# Designing a minibinder for a mycobacterial DUF3060 protein

The target is a DUF3060 domain-containing protein from Mycobacteriaceae.

Target sequence: MNWTTVAGALATCVVTIAVTPAAPPPAAHAKNGDTHVTGQGLEQTLDCNESTLIVNGTSNIVTAKGTCWAVTVMGSSNTVVADTVVNDITVYGWDATVFYKNGDPFIWDRGRELGMVNRIQRVGP

Starting binder sequence: SRRRYFKRLQKDFLEDLLANGVDPETVSELIAAADDADDDDDVAAATKLIASTLGLSLKDFFTALGIFADAKNQ

Folding the sequences together gives this model.
Amino acid sequence: MNWTTVAGALATCVVTIAVTPAAPPPAAHAKNGDTHVTGQGLEQTLDCNESTLIVNGTSNIVTAKGTCWAVTVMGSSNTVVADTVVNDITVYGWDATVFYKNGDPFIWDRGRELGMVNRIQRVGP
Amino acid sequence: SRRRYFKRLQKDFLEDLLANGVDPETVSELIAAADDADDDDDVAAATKLIASTLGLSLKDFFTALGIFADAKNQ
């Protein structure tokens, strides 16, 4: 990897700010974009940093620190353990598990309409 | 939208089947069904139709979607 190019890219991030007269407001609704975890059998710990965490693939385990704006789980047998979820937890998956410690998110278990069983539960800190 | 994200995943999966020559008439009809789904009830009905037509249990269908998503991410 060419670190010179990486260093130049970091300095160029200021150029993106320079296109923002009156800097864009921080995203109250996941303006920090999406955080994607897609794989098979991955085990990851990450800082959600007010993004929407999207987990896909199979048999992944994601420990999400900080605050997630939202959590979306697809695929099969994926597990999310989140510190805080603000807006929603939405599951389009088979055998998904979502544990969250804080927040009062809206819960959409779309698998339930298909007769599938997912586990979405608030858990103790 | 979360619904739109899931619908795109299903459509991309079906388009991959079509590109690989899998029963093009049947798969084309399934793509149309996925596109026509407007609300969450329609998406659920389309999902059941797709899985059953492909001869997959819901477990196997969602597992296949997950594998497909991982393969596309590479």

Every structure and effect described here is a computed prediction, not a measurement.

## Binder helices 1 and 4

The first candidate applies R3→M + D70→Y to the starting binder. R3, in helix 1, only grazes target Y92, while D70, in helix 4, rests against target G39 and Q40 and hydrogen bonds to Q40. Status of the pair: predicted affinity is greatly improved, and this candidate becomes the parent, the design on which further replacements are made.

M3 still just brushes target Y92, and Y70 keeps the packing without the hydrogen bond. Elsewhere, binder Y5 leaves target H36 to hydrogen bond with target D34, binder L9 reaches target M74, and binder R2 loses target T72. A flat ring may suit the exposed backbone at a glycine, but neither replacement can be credited alone.

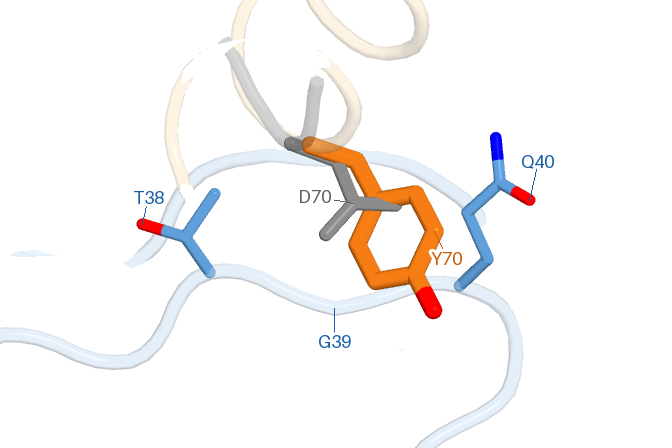
D70→Y beside target T38, G39 and Q40, with the old side chain in gray, the new one in orange and target residues in blue. Only one of the repeated predictions is pictured each time, with dashes for its possible hydrogen bonds; some don't hold up in repeat predictions, and the text doesn't count them.

## The hydrophobic patch around target W94

The next replacement is F62→A. In the parent, this helix 4 phenylalanine sits among target Y92, G93, W94, L114 and M116. With F62→A applied, binding is predicted to be sharply reduced, so the parent stays. Alanine only skims target G75, S76, W94 and M116. The binder shifts, breaking the salt bridge from its D40 to target R110 and separating its L58 from target W94. A methyl group probably cannot cover the nonpolar surface that the ring buries.

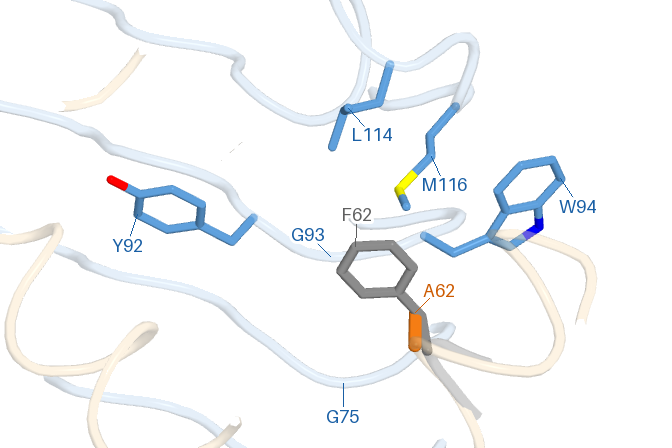
F62→A among target Y92, G93, W94, L114 and M116.

D40→S + F62→V pairs a branched side chain at that site with a change in helix 3, where binder D40 forms the salt bridge to target R110 and a hydrogen bond to target Y92. Under this pair, modelled binding is far worse, and neither is kept. The binder cannot be placed reliably, so its new contacts are unknown. Valine's short reach and the missing charge could each contribute.

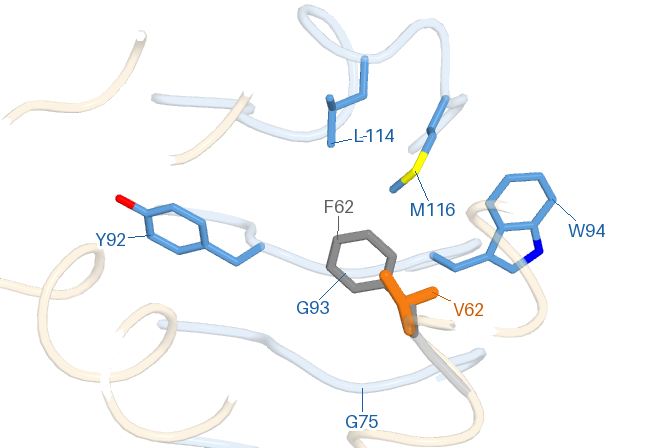
F62→V laid onto the parent's pose, near target Y92, W94, L114 and M116.

F6→L + F62→N replaces both the ring on that patch and binder F6, which lies against target M74 and Y92. Status of this candidate: computed affinity falls far below the parent's, and it is set aside. No dependable bound arrangement emerges. A polar amide is plausibly a poor match for a hydrophobic surface, though its effect cannot be separated from that of the leucine.

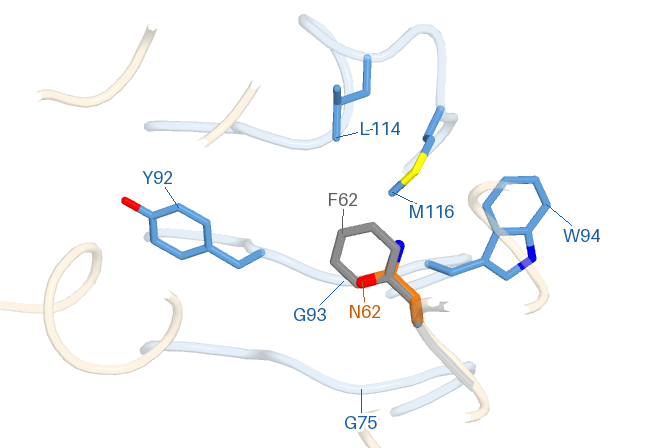
F62→N superimposed on the parent's pose, with target Y92, W94, L114 and M116.

## Target D88, target T38 and the binder's free surface

R2→E reverses a charge in helix 1, where R2 touches target D88 and T90 and forms a salt bridge with D88. With R2→E applied, expected binding is much reduced, and arginine stays. E2 lies against target T72 in a shifted pose. Binder Y5 regains target H36, while binder L9 and T63 lose their packing against target M74 and S76, respectively. The likely cause is that an acid cannot pair with the target's aspartate and may be repelled by it.

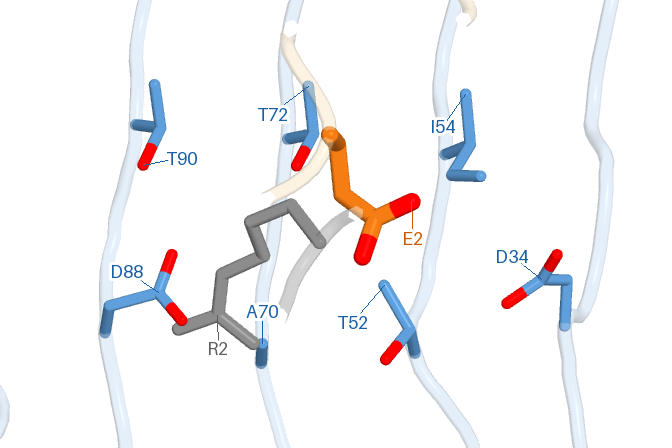
R2→E with nearby target residues, including T72, D88 and T90.

N73→S shortens a polar side chain near the end of helix 4, where N73 touches target T38. Under N73→S, predicted binding is better, and this candidate becomes the new parent. S73 touches the same threonine, so the contacts do not explain the gain. The smaller side chain may simply fit more easily.

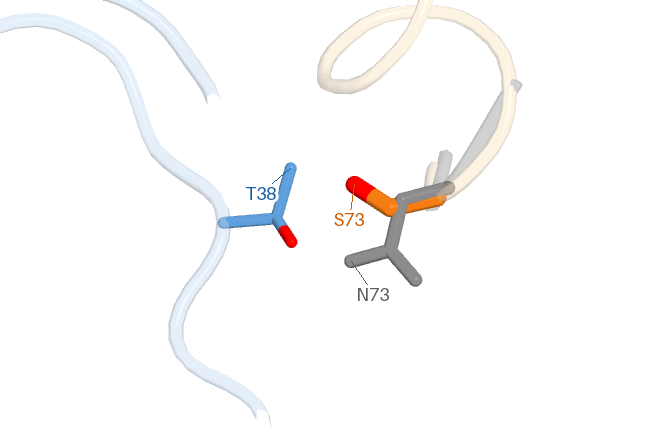
N73→S next to target T38.

D16→G removes a helix 1 side chain that has no lasting contact with the target. Status of D16→G: predicted affinity is about the same as the parent's, and the replacement is not carried forward. Glycine makes no steady contact either, although the pose moves. The aspartate probably contributes little to the interface.

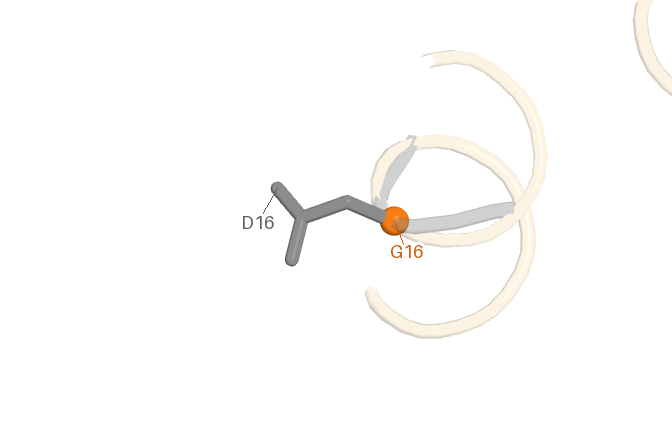
D16→G, with no target residue close enough to be drawn.

## Aromatic contacts and their neighbours

F62→M + Y70→F alters two rings in helix 4. In the current parent, F62 occupies the hydrophobic patch and Y70 lies across target T38, G39 and Q40. With both applied, binding is predicted to drop steeply, and the parent is unchanged.

M62 keeps target G93, W94 and M116 but misses Y92 and L114. F70 keeps target G39 and Q40 but misses T38, and binder L58 comes off target W94. A flexible methionine seems to cover less of the patch than a ring does, but the lost tyrosine hydroxyl may matter too.

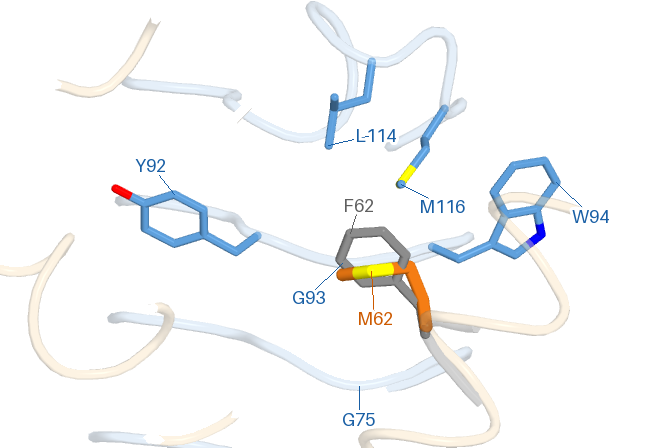
F62→M amid target Y92, G93, W94, L114 and M116.

K59→Y + A69→T puts bulkier residues at two other helix 4 positions. Binder K59 leans on target W94, and binder A69 on target N56. Under this pair, computed binding is far worse, so both are dropped. The complex is too uncertain to read contacts from. Threonine might crowd a close approach, or tyrosine might fit badly beside the target's tryptophan.

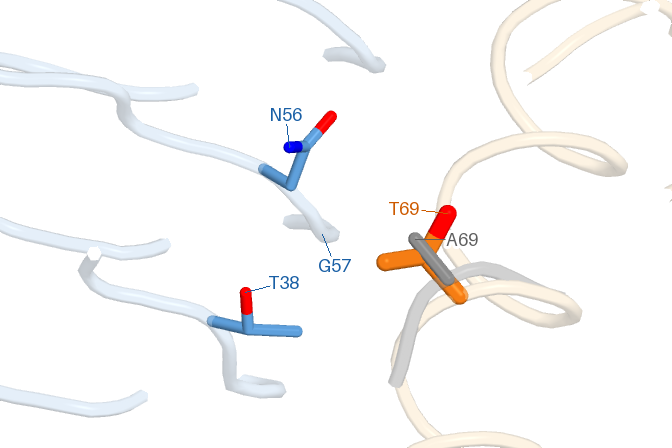
A69→T near target T38, N56 and G57.

Y5→W enlarges a helix 1 ring that contacts target D34, I54 and M74 and hydrogen bonds to D34. Status of Y5→W: expected affinity is greatly diminished, and tyrosine remains. There is no trustworthy pose to inspect. Tryptophan is bulkier and holds its hydrogen bond donor in a different place, so it probably cannot reproduce both the packing and the bond.

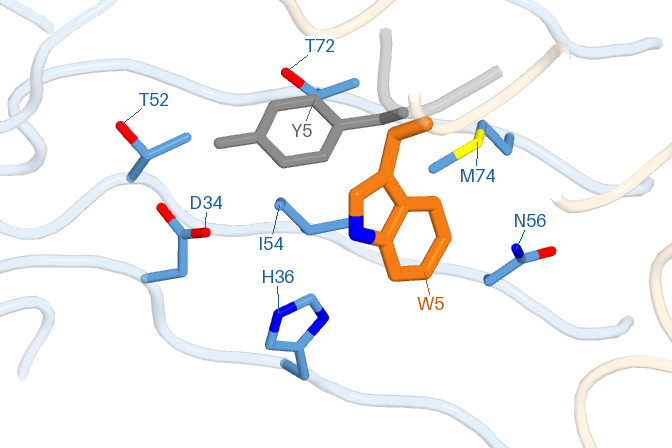
Y5→W with surrounding target residues, including D34, H36, I54 and M74.

F62→A now recurs on the parent that carries S73, again taking the ring away from target Y92, G93, W94, L114 and M116. With it applied, modelled binding is reduced, and the candidate is not kept. As before, the pose shifts, alanine makes only glancing contacts, and binder L58 loses target W94. The penalty is smaller this time, but an underfilled patch remains the likely cause.

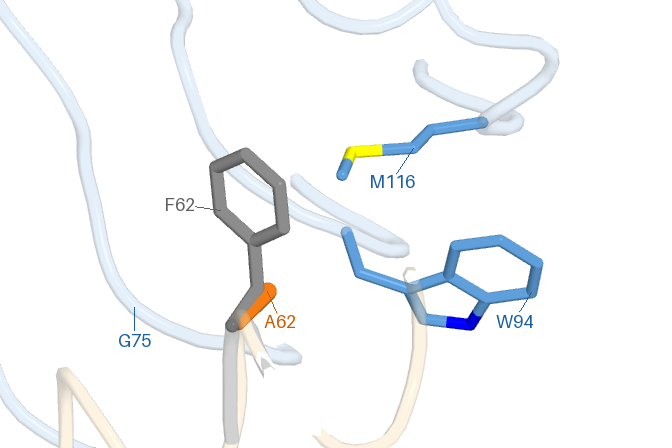
F62→A near target G75, W94 and M116, with the parent laid onto the new pose.

F6→M exchanges the binder ring against target M74 and Y92 for a flexible chain. Under F6→M, predicted binding is far worse, and the parent stands. M6 touches the same two residues, yet the binder moves. Its Y5 trades the hydrogen bond with target D34 for one with target N56, its R2 packs against target T72 instead of D88, and its M3 loses a backbone hydrogen bond to target Y92. The rigid ring may hold helix 1 where these neighbours can reach their partners.

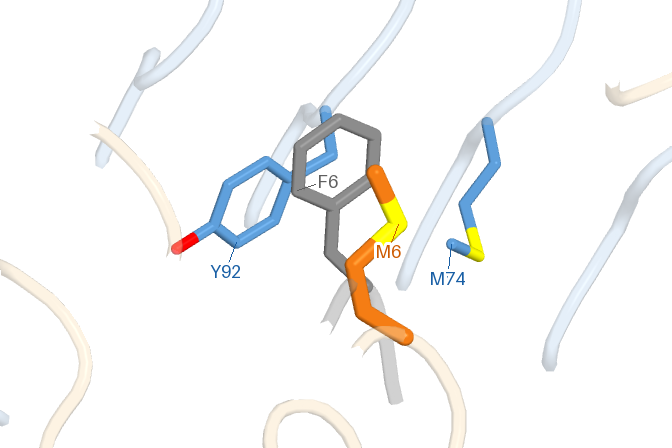
F6→M against target M74 and Y92.

Y70→L puts an aliphatic side chain where tyrosine spans target T38, G39 and Q40. Status of Y70→L: computed affinity is far lower than the parent's, so tyrosine is retained. Leucine reaches target T38 and G39 but not Q40. In helix 1, M3 loses its bond to target Y92, Y5 its packing against target D34, and L9 its contact with target M74. Hydrophobicity alone appears insufficient at position 70, where a long, flat side chain may help seat the whole binder.

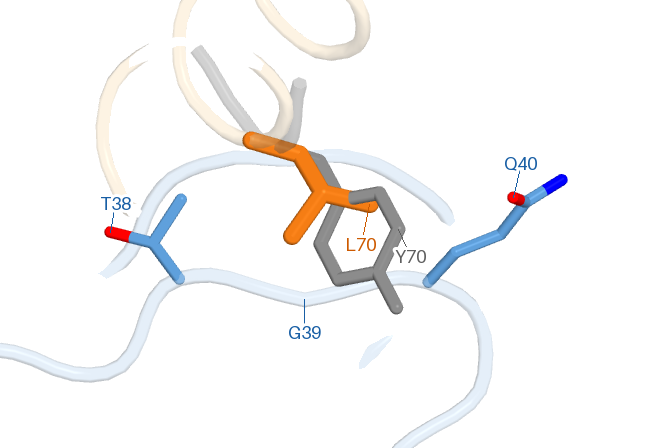
Y70→L alongside target T38, G39 and Q40.

F62→P places proline within helix 4, replacing the ring that contacts target Y92, W94 and the rest of the patch. With F62→P applied, binding is expected to be severely reduced, and the replacement is discarded. The binder finds no well-defined position. Proline lacks both the ring's reach and the backbone NH that a helix uses, so it may disturb packing and fold together.

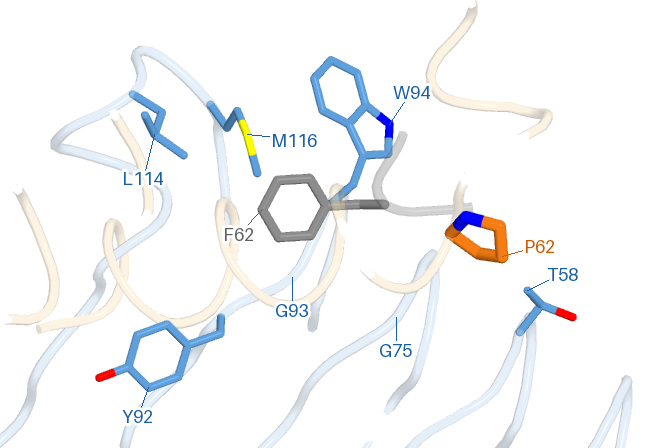
F62→P overlaid on the parent's pose, near target Y92, W94, L114 and M116.

F62→W offers the same patch a larger aromatic side chain. Under F62→W, modelled binding is much worse, and phenylalanine stays. W62 keeps target Y92, G93 and M116, adds target M74 and G75, and hydrogen bonds to the backbone of Y92, but it leaves target W94 and L114.

As the pose shifts, binder R2 gains hydrogen bonds to target T90 and Y92 and stops packing against target D88, while binder M3 and Y5 lose their bonds to target Y92 and D34. The larger ring apparently fits only by displacing the binder, and the new bonds do not seem to repay that cost.

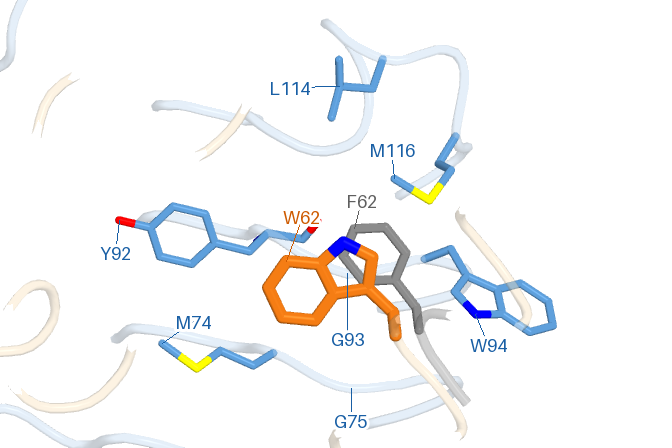
F62→W among target M74, G75, Y92, G93, W94, L114 and M116.

## The start of helix 1 and the end of helix 4

R4→E + Y5→E introduces two acids into helix 1. R4 has no stable target contact, whereas Y5 bonds to target D34 and packs against target I54 and M74. Status of the pair: predicted affinity is greatly diminished, and neither is adopted. E4 stays unengaged, and E5 brings its negative charge close to target D34. Binder M3 loses its bond to target Y92, and binder L9 leaves target M74. Repulsion and lost ring packing at position 5 are the likeliest explanation, though an effect of E4 cannot be excluded.

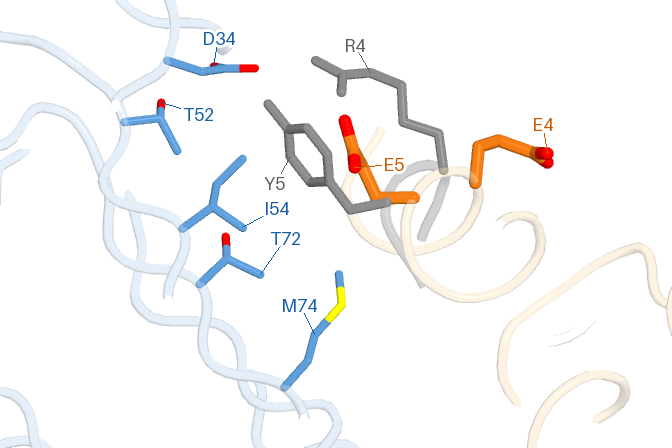
R4→E + Y5→E with target residues including D34, I54 and M74.

M3→I changes the binder residue that makes a backbone hydrogen bond with target Y92. With M3→I applied, computed binding is reduced, so methionine is kept. Isoleucine packs against that tyrosine without the bond, and the pose shifts. Branching close to the backbone may hinder the approach that the bond needs.

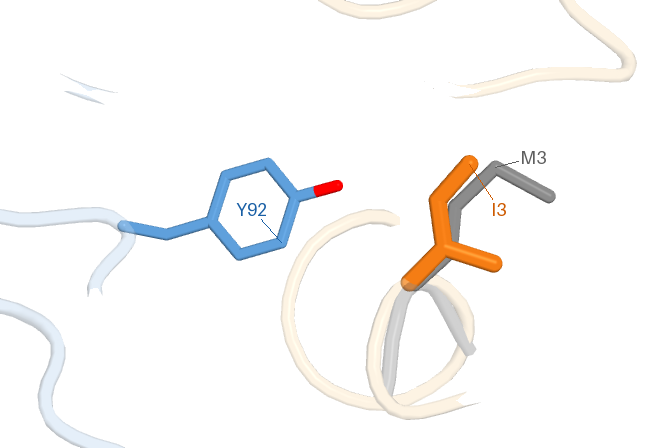
M3→I beside target Y92, with the parent laid onto the new pose.

Y70→R substitutes a long, charged side chain for the ring over target T38, G39 and Q40. Under Y70→R, binding is predicted to be far worse, leaving the parent in place. No reliable complex is available to show new contacts. These three target residues offer no negative charge, and flexible arginine probably covers them less well than tyrosine.

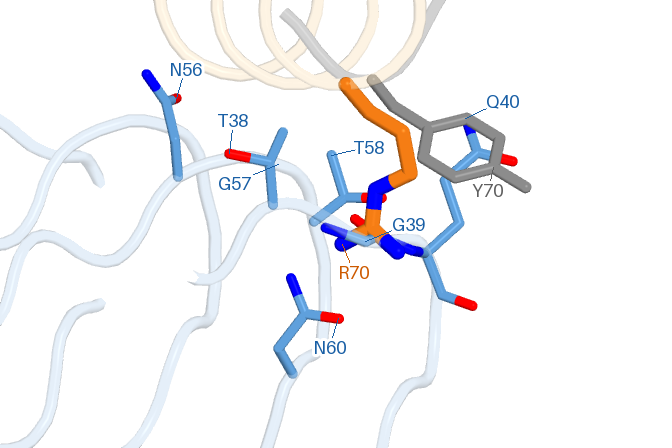
Y70→R placed on the parent's pose, with target residues including T38, G39, Q40 and N56.

L9→V + Y70→R combines that replacement with a shorter side chain at binder L9, which touches target M74. Status of this candidate: expected affinity is far below the parent's, and it is not taken forward. Its placement is again uncertain. Since Y70→R alone produces a large predicted loss, the pair says little about valine.

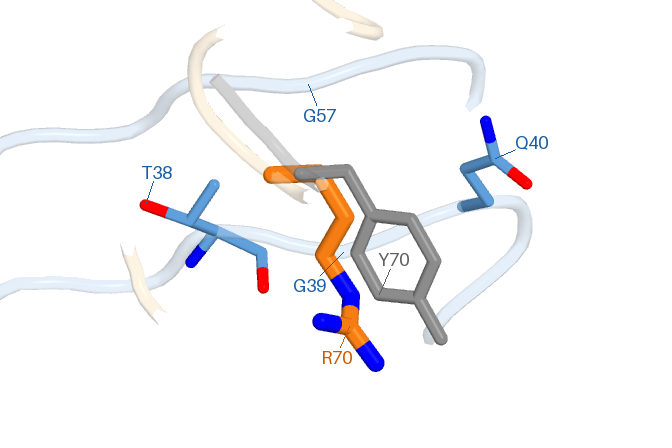
Y70→R from the paired candidate, laid onto the parent's pose near target T38, G39, Q40 and G57.

## The whole interface

The best design carries R3→M + D70→Y + N73→S. It is predicted to bind far better than the starting binder, and its interface is modelled with confidence.

Final binder sequence: SRMRYFKRLQKDFLEDLLANGVDPETVSELIAAADDADDDDDVAAATKLIASTLGLSLKDFFTALGIFAYAKSQ

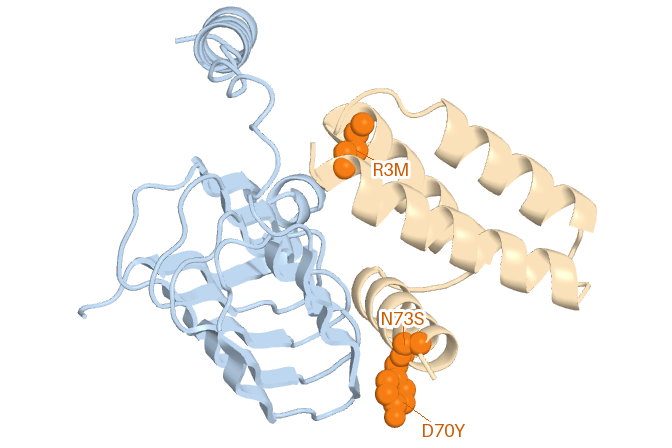
The final complex, with the target in pale blue, the binder in pale orange and the side chains that differ from the start as orange spheres.

The predictions favor aromatic side chains of particular shapes. On helix 4, they prefer phenylalanine at position 62, covering target Y92, G93, W94, L114 and M116, over alanine, proline or the larger tryptophan. At position 70, tyrosine suits target T38, G39 and Q40 better than leucine or arginine, and at position 73 serine is preferred to asparagine.

On helix 1, they favor R2 paired with target D88, methionine over isoleucine at position 3, Y5 bonded to target D34, and F6 against target M74 and Y92. The interface also includes the salt bridge from binder D40 to target R110 and packing by binder L9, K59 and A69, but these positions change only in pairs, so their individual importance is unresolved.

The predictions argue against placing acids near target D34 or D88, and against shrinking or enlarging the interface rings or exchanging them for flexible chains. Even a replacement that keeps its own contacts, or adds a hydrogen bond, can be disfavored when it draws the rest of the binder away from its partners.